The target is F420-non-reducing hydrogenase iron-sulfur subunit D from Archaeoglobus profundus.

Target sequence (residues unprefixed): MSEEWEPNIVCIACNWCTYQAADMAGSLRYSYPPTVKVVRVPCSGRVEPEFIVEALTNGADGVIVGGCHLGDCHYKEGNYKALRRFKLLHKLLTELGIEPERVRLEWISGSEGLKFAEVMTEFDATIRKLGPFKFER

Starting antibody Fv (heavy chain H: and light chain L:, each numbered sequentially): VH: QVQLVQSGAEVKKPGASVKVSCKASGYNFTKSFIHWVRQAPGQGLEWMGRINPRRGRAKYAPRLQDRVTMTRDTSTSTVYMELSSLRSEDTAVYYCARLEYLDDEQTYWGQGTTVTVSS VL: DVVMTQSPLSLPVTLGQPASISCKSSQSLVGSYGILYLNWFQQRPGQSPRRLIYEGSNRDSGVPDRFSGSGSGTDFTLKISRVEAEDVGVYYCMQNYDLPYTFGQGTRLEIK

Every structure and binding outcome here is computed rather than measured.

## Variant 1: L:Ile35

Q: Is changing L:isoleucine 35 to glutamine bad news for predicted binding?

A: Yes, predicted binding suffers badly. L:Ile35 rests against the target's Leu83 and Phe86, and with glutamine the antibody cannot be placed reliably. A polar amide probably suits this hydrophobic helix surface poorly. The starting design stays.

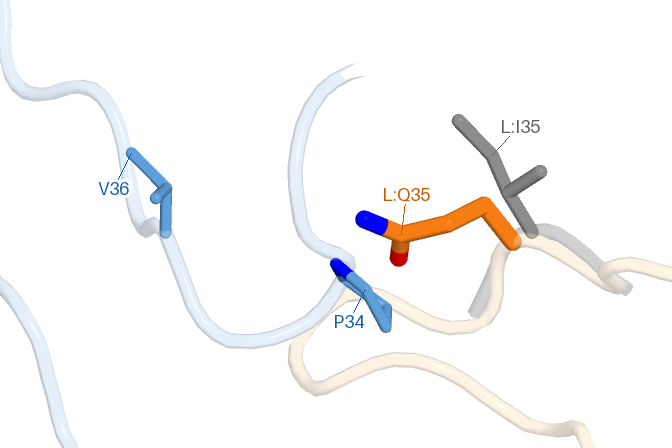
L:isoleucine 35 to glutamine, with the old binder laid onto the new pose, the old side chain gray, the new one orange, and target Pro34 and Val36 blue. Here and below, any dashes link polar atoms that lie close in one sampled model; the text follows the consensus of the predictions, so the two can differ.

## Variant 2: L:Gly31

Q: Is L:glycine 31 to arginine predicted to be affinity-enhancing, affinity-reducing or neutral?

A: Affinity-enhancing, in the model. Glycine only grazes Arg104 and Glu106, whereas arginine lies against Arg104 despite their like charges. Its neighbour L:Ser32 leaves Phe86 but gains hydrogen bonds to Glu106 and the Trp107 backbone. The added contact along this target strand may outweigh the repulsion. The substitution is carried forward.

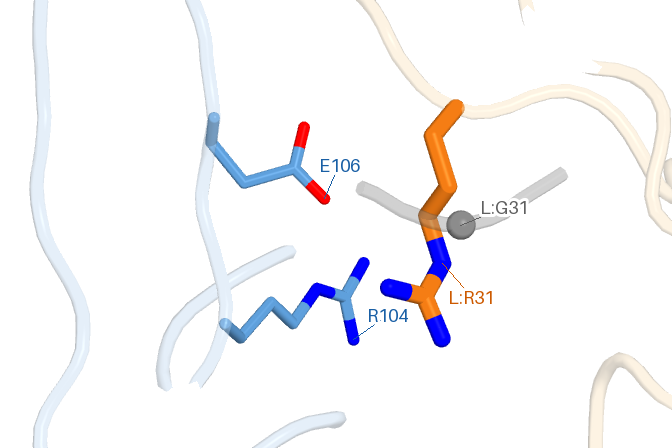
L:glycine 31 to arginine, with target Arg104 and Glu106.

## Variant 3: H:Arg54

Q: Does H:arginine 54 to glutamine compromise predicted binding relative to the best design so far?

A: Yes, it compromises predicted binding. Arginine hydrogen-bonds to the Glu95 backbone and touches Leu96 and Gly97, where a target helix ends. Glutamine only leans on Glu95. The exposed carbonyls at a helix end generally favor a nearby positive charge, so losing it may be the cost. Arginine stays.

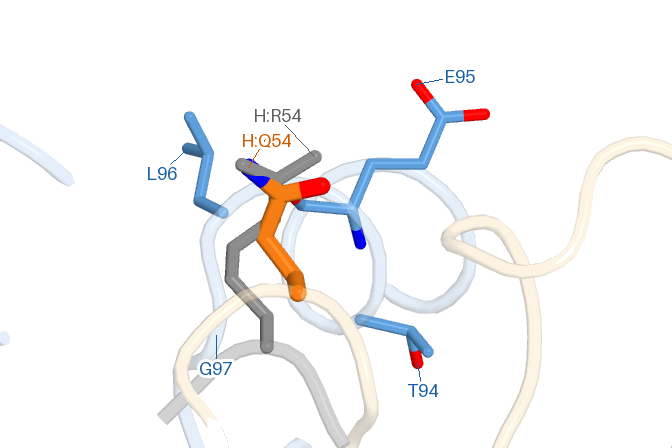
H:arginine 54 to glutamine, with target Glu95, Leu96 and Gly97.

## Variant 4: H:Arg54

Q: Does H:arginine 54 to lysine strengthen or weaken the modelled complex?

A: It strengthens the modelled complex. Lysine keeps only the Gly97 contact, while elsewhere H:Glu105 gains a salt bridge to Lys91. Both lysine and glutamine give up the backbone hydrogen bond, which suggests that positive charge matters more here than that bond. H:Lys54 is carried forward.

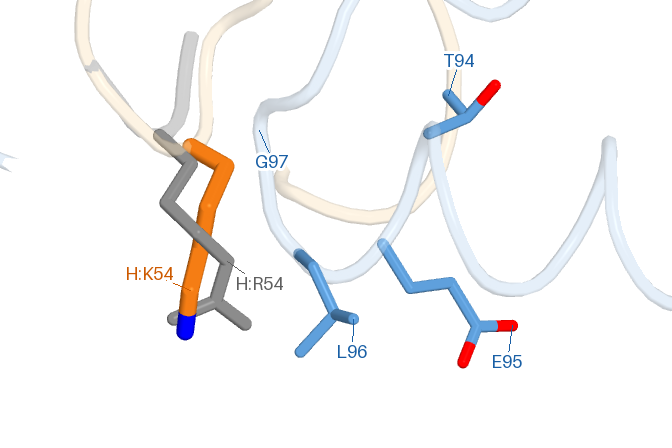
H:arginine 54 to lysine, with target Glu95, Leu96 and Gly97.

## Variant 5: H:Lys31

Q: Is H:lysine 31 to histidine bad news for predicted binding?

A: No, the prediction is about the same. Histidine still touches Glu95 but lacks lysine's salt bridge to it, and the bridge from H:Glu105 to Lys91 also goes. New contacts, including H:Phe33 against Glu99, may compensate. Lysine stays.

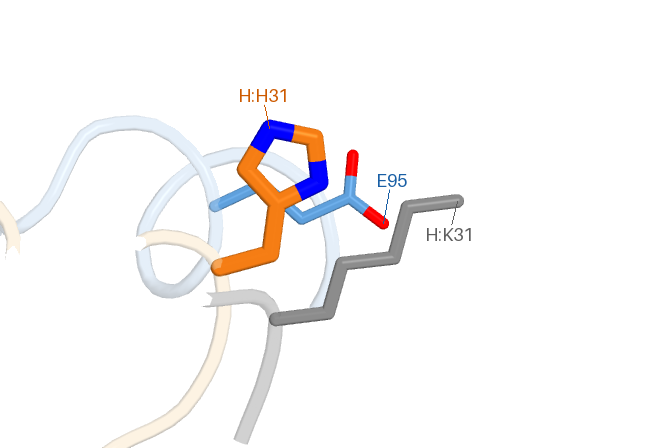
H:lysine 31 to histidine, with target Glu95.

## Variant 6: H:Arg55

Q: Is H:arginine 55 to leucine expected to enhance affinity, reduce it or be neutral?

A: It is predicted to be neutral. Arginine hydrogen-bonds to the backbones of Leu96 and Phe135 and sits against Gly97. Leucine loses those bonds, keeps the Gly97 contact and makes a backbone hydrogen bond with Arg137, apparently an even trade. It is not adopted.

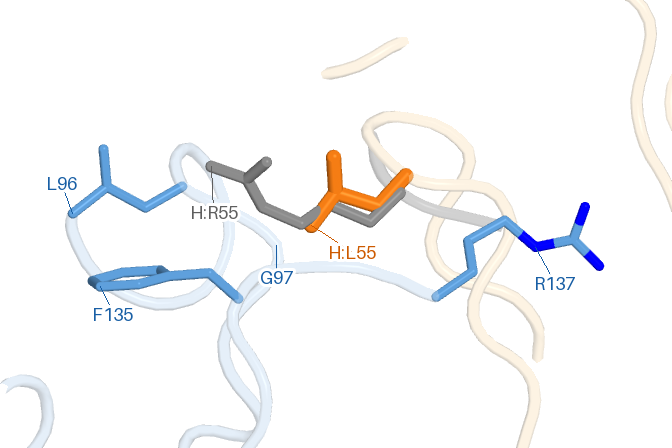
H:arginine 55 to leucine, with target Leu96, Gly97, Phe135 and Arg137.

## Variant 7: H:Lys31

Q: Does H:lysine 31 to arginine compromise predicted binding relative to the best design so far?

A: Yes, predicted binding falls sharply. Arginine touches Glu95 and forms a salt bridge with it, just as lysine does. Elsewhere, H:Asn52 loses its packing against Gly97, H:Tyr101 leaves His90, and H:Arg57 moves its hydrogen bond from the Lys134 backbone to that of Leu130. These shifts do not clearly explain so large a loss. Lysine stays.

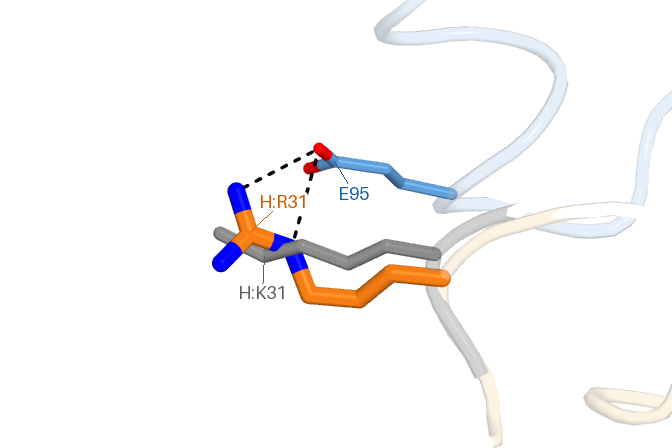
H:lysine 31 to arginine, with target Glu95.

## Variant 8: H:Ser32

Q: Does H:serine 32 to leucine strengthen or weaken the modelled complex?

A: It does neither in the model. Both side chains merely brush Thr94, so the extra hydrophobic bulk seems to find little to cover. H:Arg57 gains a salt bridge to Glu136, while H:Tyr101 loses its packing against His90, Pro100 and Glu101. Serine stays.

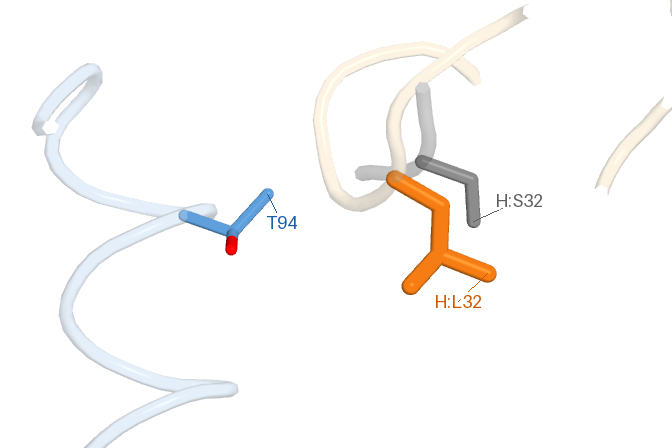
H:serine 32 to leucine, with target Thr94.

## Variant 9: H:Arg55

Q: Is H:arginine 55 to threonine bad news for predicted binding?

A: Yes, predicted binding suffers. Threonine touches only Glu136, giving up Gly97 and the hydrogen bonds to the Leu96 and Phe135 backbones. H:Lys54 also slips from Gly97 to Leu96. A short polar side chain may offer neither arginine's reach nor leucine's hydrophobic surface. Arginine stays.

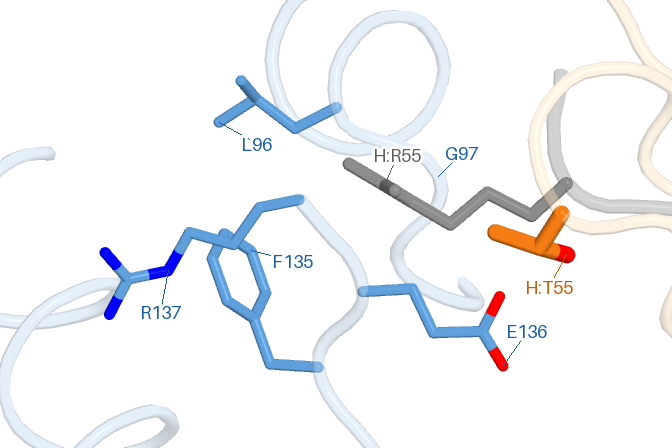
H:arginine 55 to threonine, with target Leu96, Gly97, Phe135 and Glu136.

## Variant 10: H:Asp104

Q: Is H:aspartate 104 to tryptophan predicted to be affinity-enhancing, affinity-reducing or neutral?

A: Neutral, as computed. This CDR-H3 aspartate has no lasting contact with the target. Tryptophan reaches Lys87, Leu88 and Lys91 and hydrogen-bonds to the Lys87 backbone. Losses elsewhere, including the bond from H:Arg57 to the Lys134 backbone, may cancel the gain. Aspartate stays.

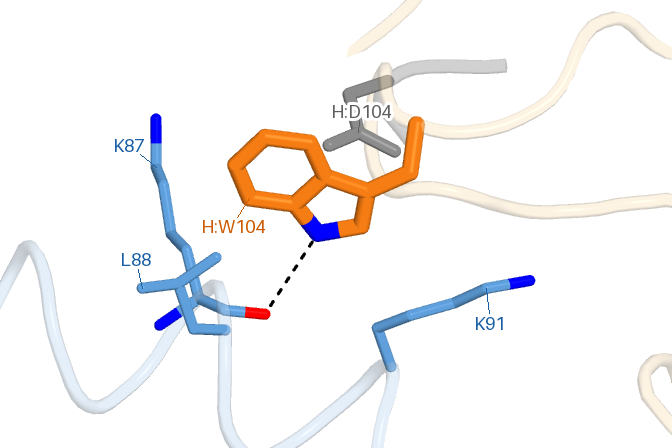
H:aspartate 104 to tryptophan, with the old binder laid onto the new pose beside target Lys87, Leu88 and Lys91.

## Variant 11: H:Lys59

Q: Does H:lysine 59 to tyrosine compromise predicted binding relative to the best design so far?

A: No, it is a predicted improvement. Lysine touches Leu130 and hydrogen-bonds to its backbone. Tyrosine instead lies against Lys129, and L:Leu99 gains contact with Leu130. An aromatic ring can cover the hydrocarbon stem of a lysine, so the two chains may now fit this helix end more snugly. H:Tyr59 is carried forward.

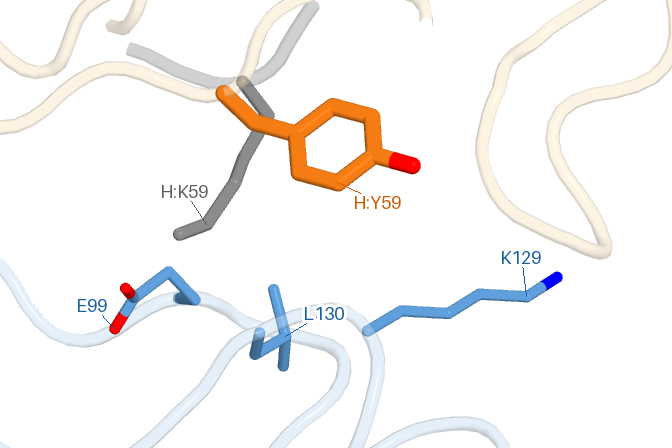
H:lysine 59 to tyrosine, with target Glu99, Lys129 and Leu130.

## Variant 12: H:Arg50

Q: Does H:arginine 50 to asparagine strengthen or weaken the modelled complex?

A: It weakens the modelled complex. This CDR-H2 arginine forms a salt bridge with Glu101 in a target loop, while the shorter, neutral asparagine makes no consistent contact. H:Tyr101 also loses its packing against His90, Pro100 and Glu101. The charge pair probably helps anchor this region. Arginine stays.

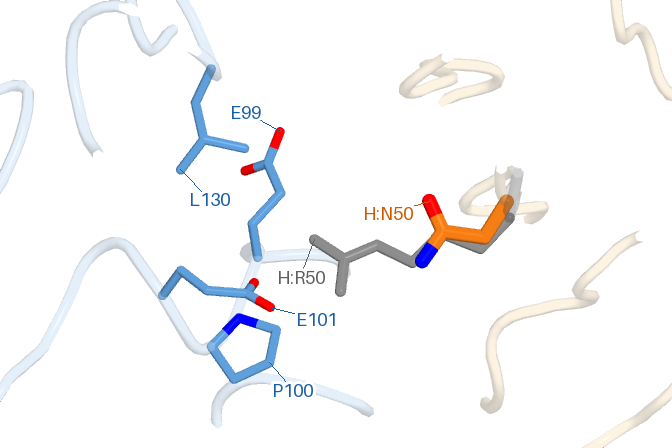
H:arginine 50 to asparagine, with target Glu99, Pro100 and Glu101.

## Variant 13: H:Arg55

Q: Is H:arginine 55 to isoleucine bad news for predicted binding?

A: No, predicted binding holds about level. Arginine now hydrogen-bonds to the Leu96 and Glu136 backbones and touches Gly97 and Phe135. Isoleucine retains only Gly97, while H:Lys54 picks up Glu95 and Leu96. As with leucine, a hydrophobic side chain seems an adequate stand-in. It is not adopted.

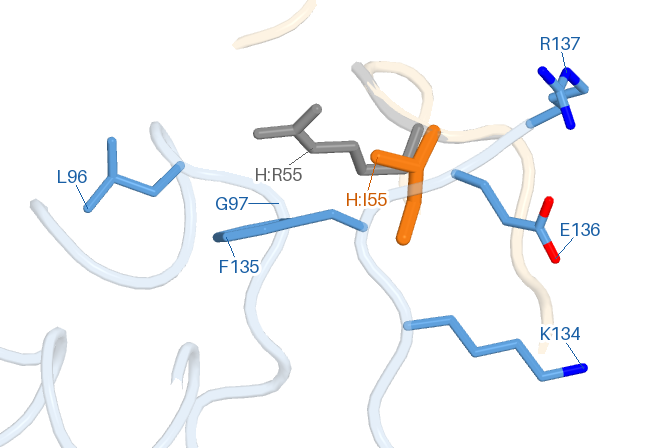
H:arginine 55 to isoleucine, with target Leu96, Gly97, Phe135 and Glu136.

## Variant 14: L:Tyr33

Q: Is L:tyrosine 33 to aspartate expected to enhance affinity, reduce it or be neutral?

A: The predicted effect is neutral. This CDR-L1 tyrosine lies against Phe86, Leu105 and Trp107. Aspartate keeps Leu105 and makes a backbone hydrogen bond with Trp107, while H:Asp103 gains a salt bridge to Lys87. These polar gains may offset the missing ring. Tyrosine stays.

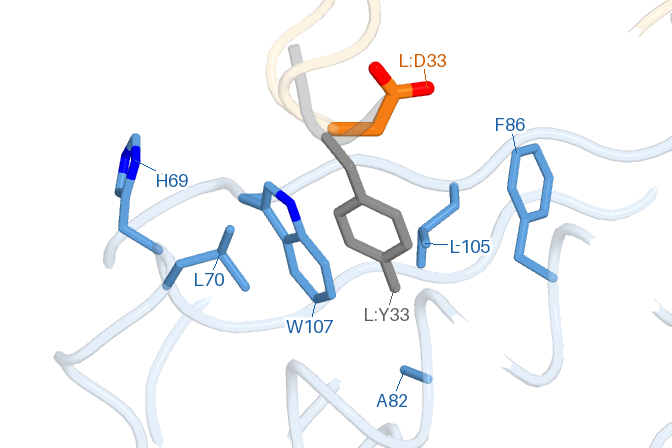
L:tyrosine 33 to aspartate, with target Phe86, Leu105 and Trp107.

## Variant 15: H:Arg57

Q: Does H:arginine 57 to glutamine compromise predicted binding relative to the best design so far?

A: No, the two predictions roughly match. Arginine rests on Lys134 in the target's tail and bonds to its backbone. Glutamine hydrogen-bonds to Glu99 and the Gly97 backbone instead, apparently replacing one set of loop contacts with a comparable one. Arginine stays.

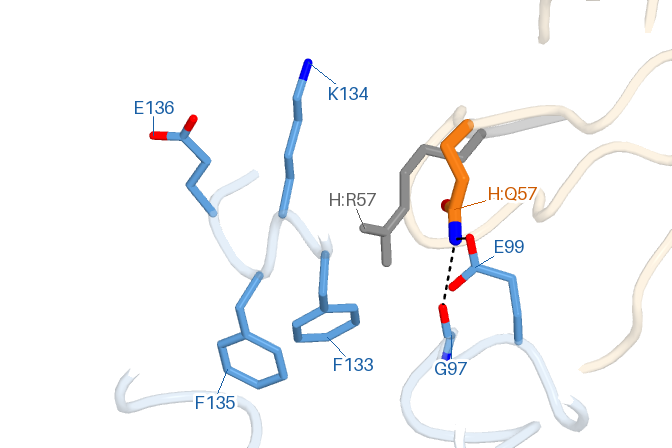
H:arginine 57 to glutamine, with target Gly97, Glu99 and Lys134.

## Variant 16: H:Arg55

Q: With H:Tyr59 now in place, does H:arginine 55 to leucine strengthen or weaken the modelled complex?

A: Again it does neither in the model. Leucine preserves the contacts with Gly97 and Phe135 but loses the hydrogen bonds to the Leu96 and Glu136 backbones. H:Arg57 takes up a bond to the Glu136 backbone, which may help compensate. Arginine stays.

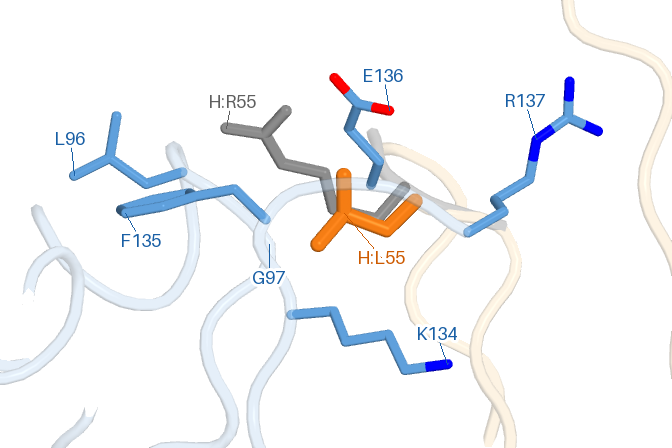
H:arginine 55 to leucine, with target Leu96, Gly97, Phe135 and Glu136.

## Variant 17: H:Tyr101

Q: Is H:tyrosine 101 to glutamine bad news for predicted binding?

A: No, predicted binding is about unchanged. This CDR-H3 tyrosine spans His90, Pro100 and Glu101. Glutamine touches only His90 but adds a hydrogen bond to it, which may make up for the smaller footprint. Tyrosine stays.

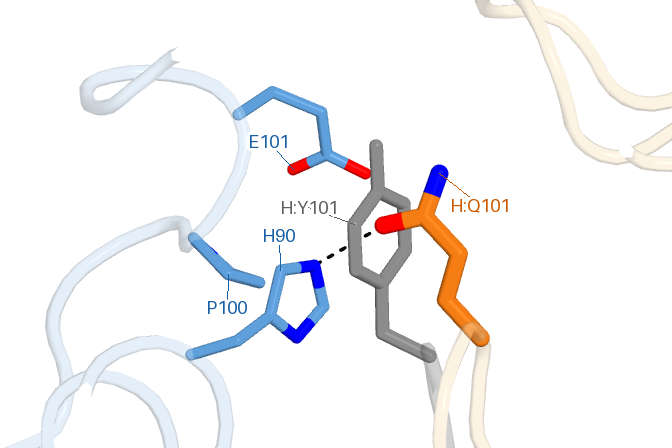
H:tyrosine 101 to glutamine, with target His90, Pro100 and Glu101.

## Variant 18: H:Arg55

Q: Is H:arginine 55 to valine predicted to be affinity-enhancing, affinity-reducing or neutral?

A: Neutral, by prediction. Valine trades arginine's hydrogen bonds and packing for a contact with Glu136, and H:Asp103 gains a salt bridge to Lys87. The similarly shaped threonine also touches only Glu136 yet fares worse. Polarity may be the difference, though only valine is tested alongside H:Tyr59. Arginine stays.

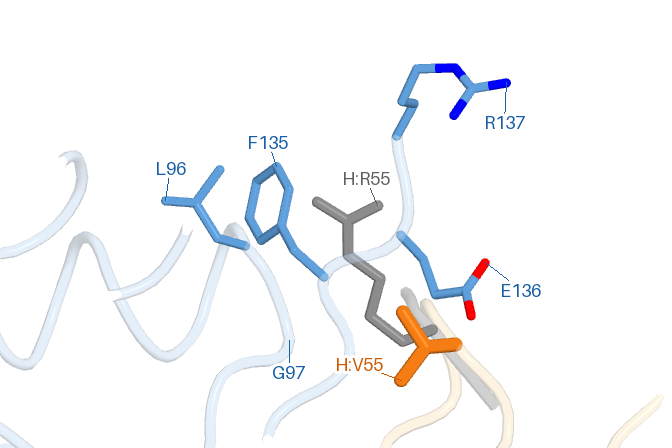
H:arginine 55 to valine, with target Leu96, Gly97, Phe135 and Glu136.

## The best design overall

Variant 11 ranks highest, combining L:glycine 31 to arginine, H:arginine 54 to lysine and H:lysine 59 to tyrosine. Its predicted binding is far better than that of the starting design, and its interface is modelled with confidence.

Final sequence: VH: QVQLVQSGAEVKKPGASVKVSCKASGYNFTKSFIHWVRQAPGQGLEWMGRINPKRGRAYYAPRLQDRVTMTRDTSTSTVYMELSSLRSEDTAVYYCARLEYLDDEQTYWGQGTTVTVSS VL: DVVMTQSPLSLPVTLGQPASISCKSSQSLVRSYGILYLNWFQQRPGQSPRRLIYEGSNRDSGVPDRFSGSGSGTDFTLKISRVEAEDVGVYYCMQNYDLPYTFGQGTRLEIK

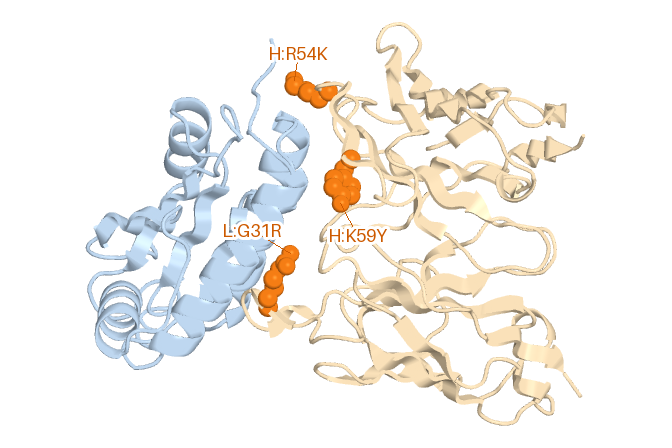
The whole final complex, with the target pale blue, the binder pale orange and the side chains that differ from the start as orange spheres.

## What this target wants from a binder

On the light chain, the predictions favor hydrophobic isoleucine at L:35, which starts out against Leu83 and Phe86, and arginine over glycine at L:31, beside the Arg104 strand. On the heavy chain, they favor arginine at H:50 to pair with Glu101, lysine at H:54 near Gly97, and tyrosine at H:59 against Lys129.

The final model also pairs the target's Lys87, Lys91 and Lys129 with L:Glu55, H:Glu105 and L:Asp98, respectively, and sets H:Phe33 against Thr94 and Pro100. No variant tests these binder positions directly.

Other positions allow more choice. H:55 accepts leucine, isoleucine or valine in place of arginine. Histidine at H:31, leucine at H:32, glutamine at H:57 or H:101, tryptophan at H:104 and aspartate at L:33 each leave predicted binding about level when tried singly.

The predictions weigh most heavily against glutamine at L:35 and arginine at H:31, even though the latter preserves the charge. They also disfavor asparagine at H:50, glutamine at H:54 and threonine at H:55, each of which replaces a long, positive CDR-H2 side chain with a shorter, neutral, polar one.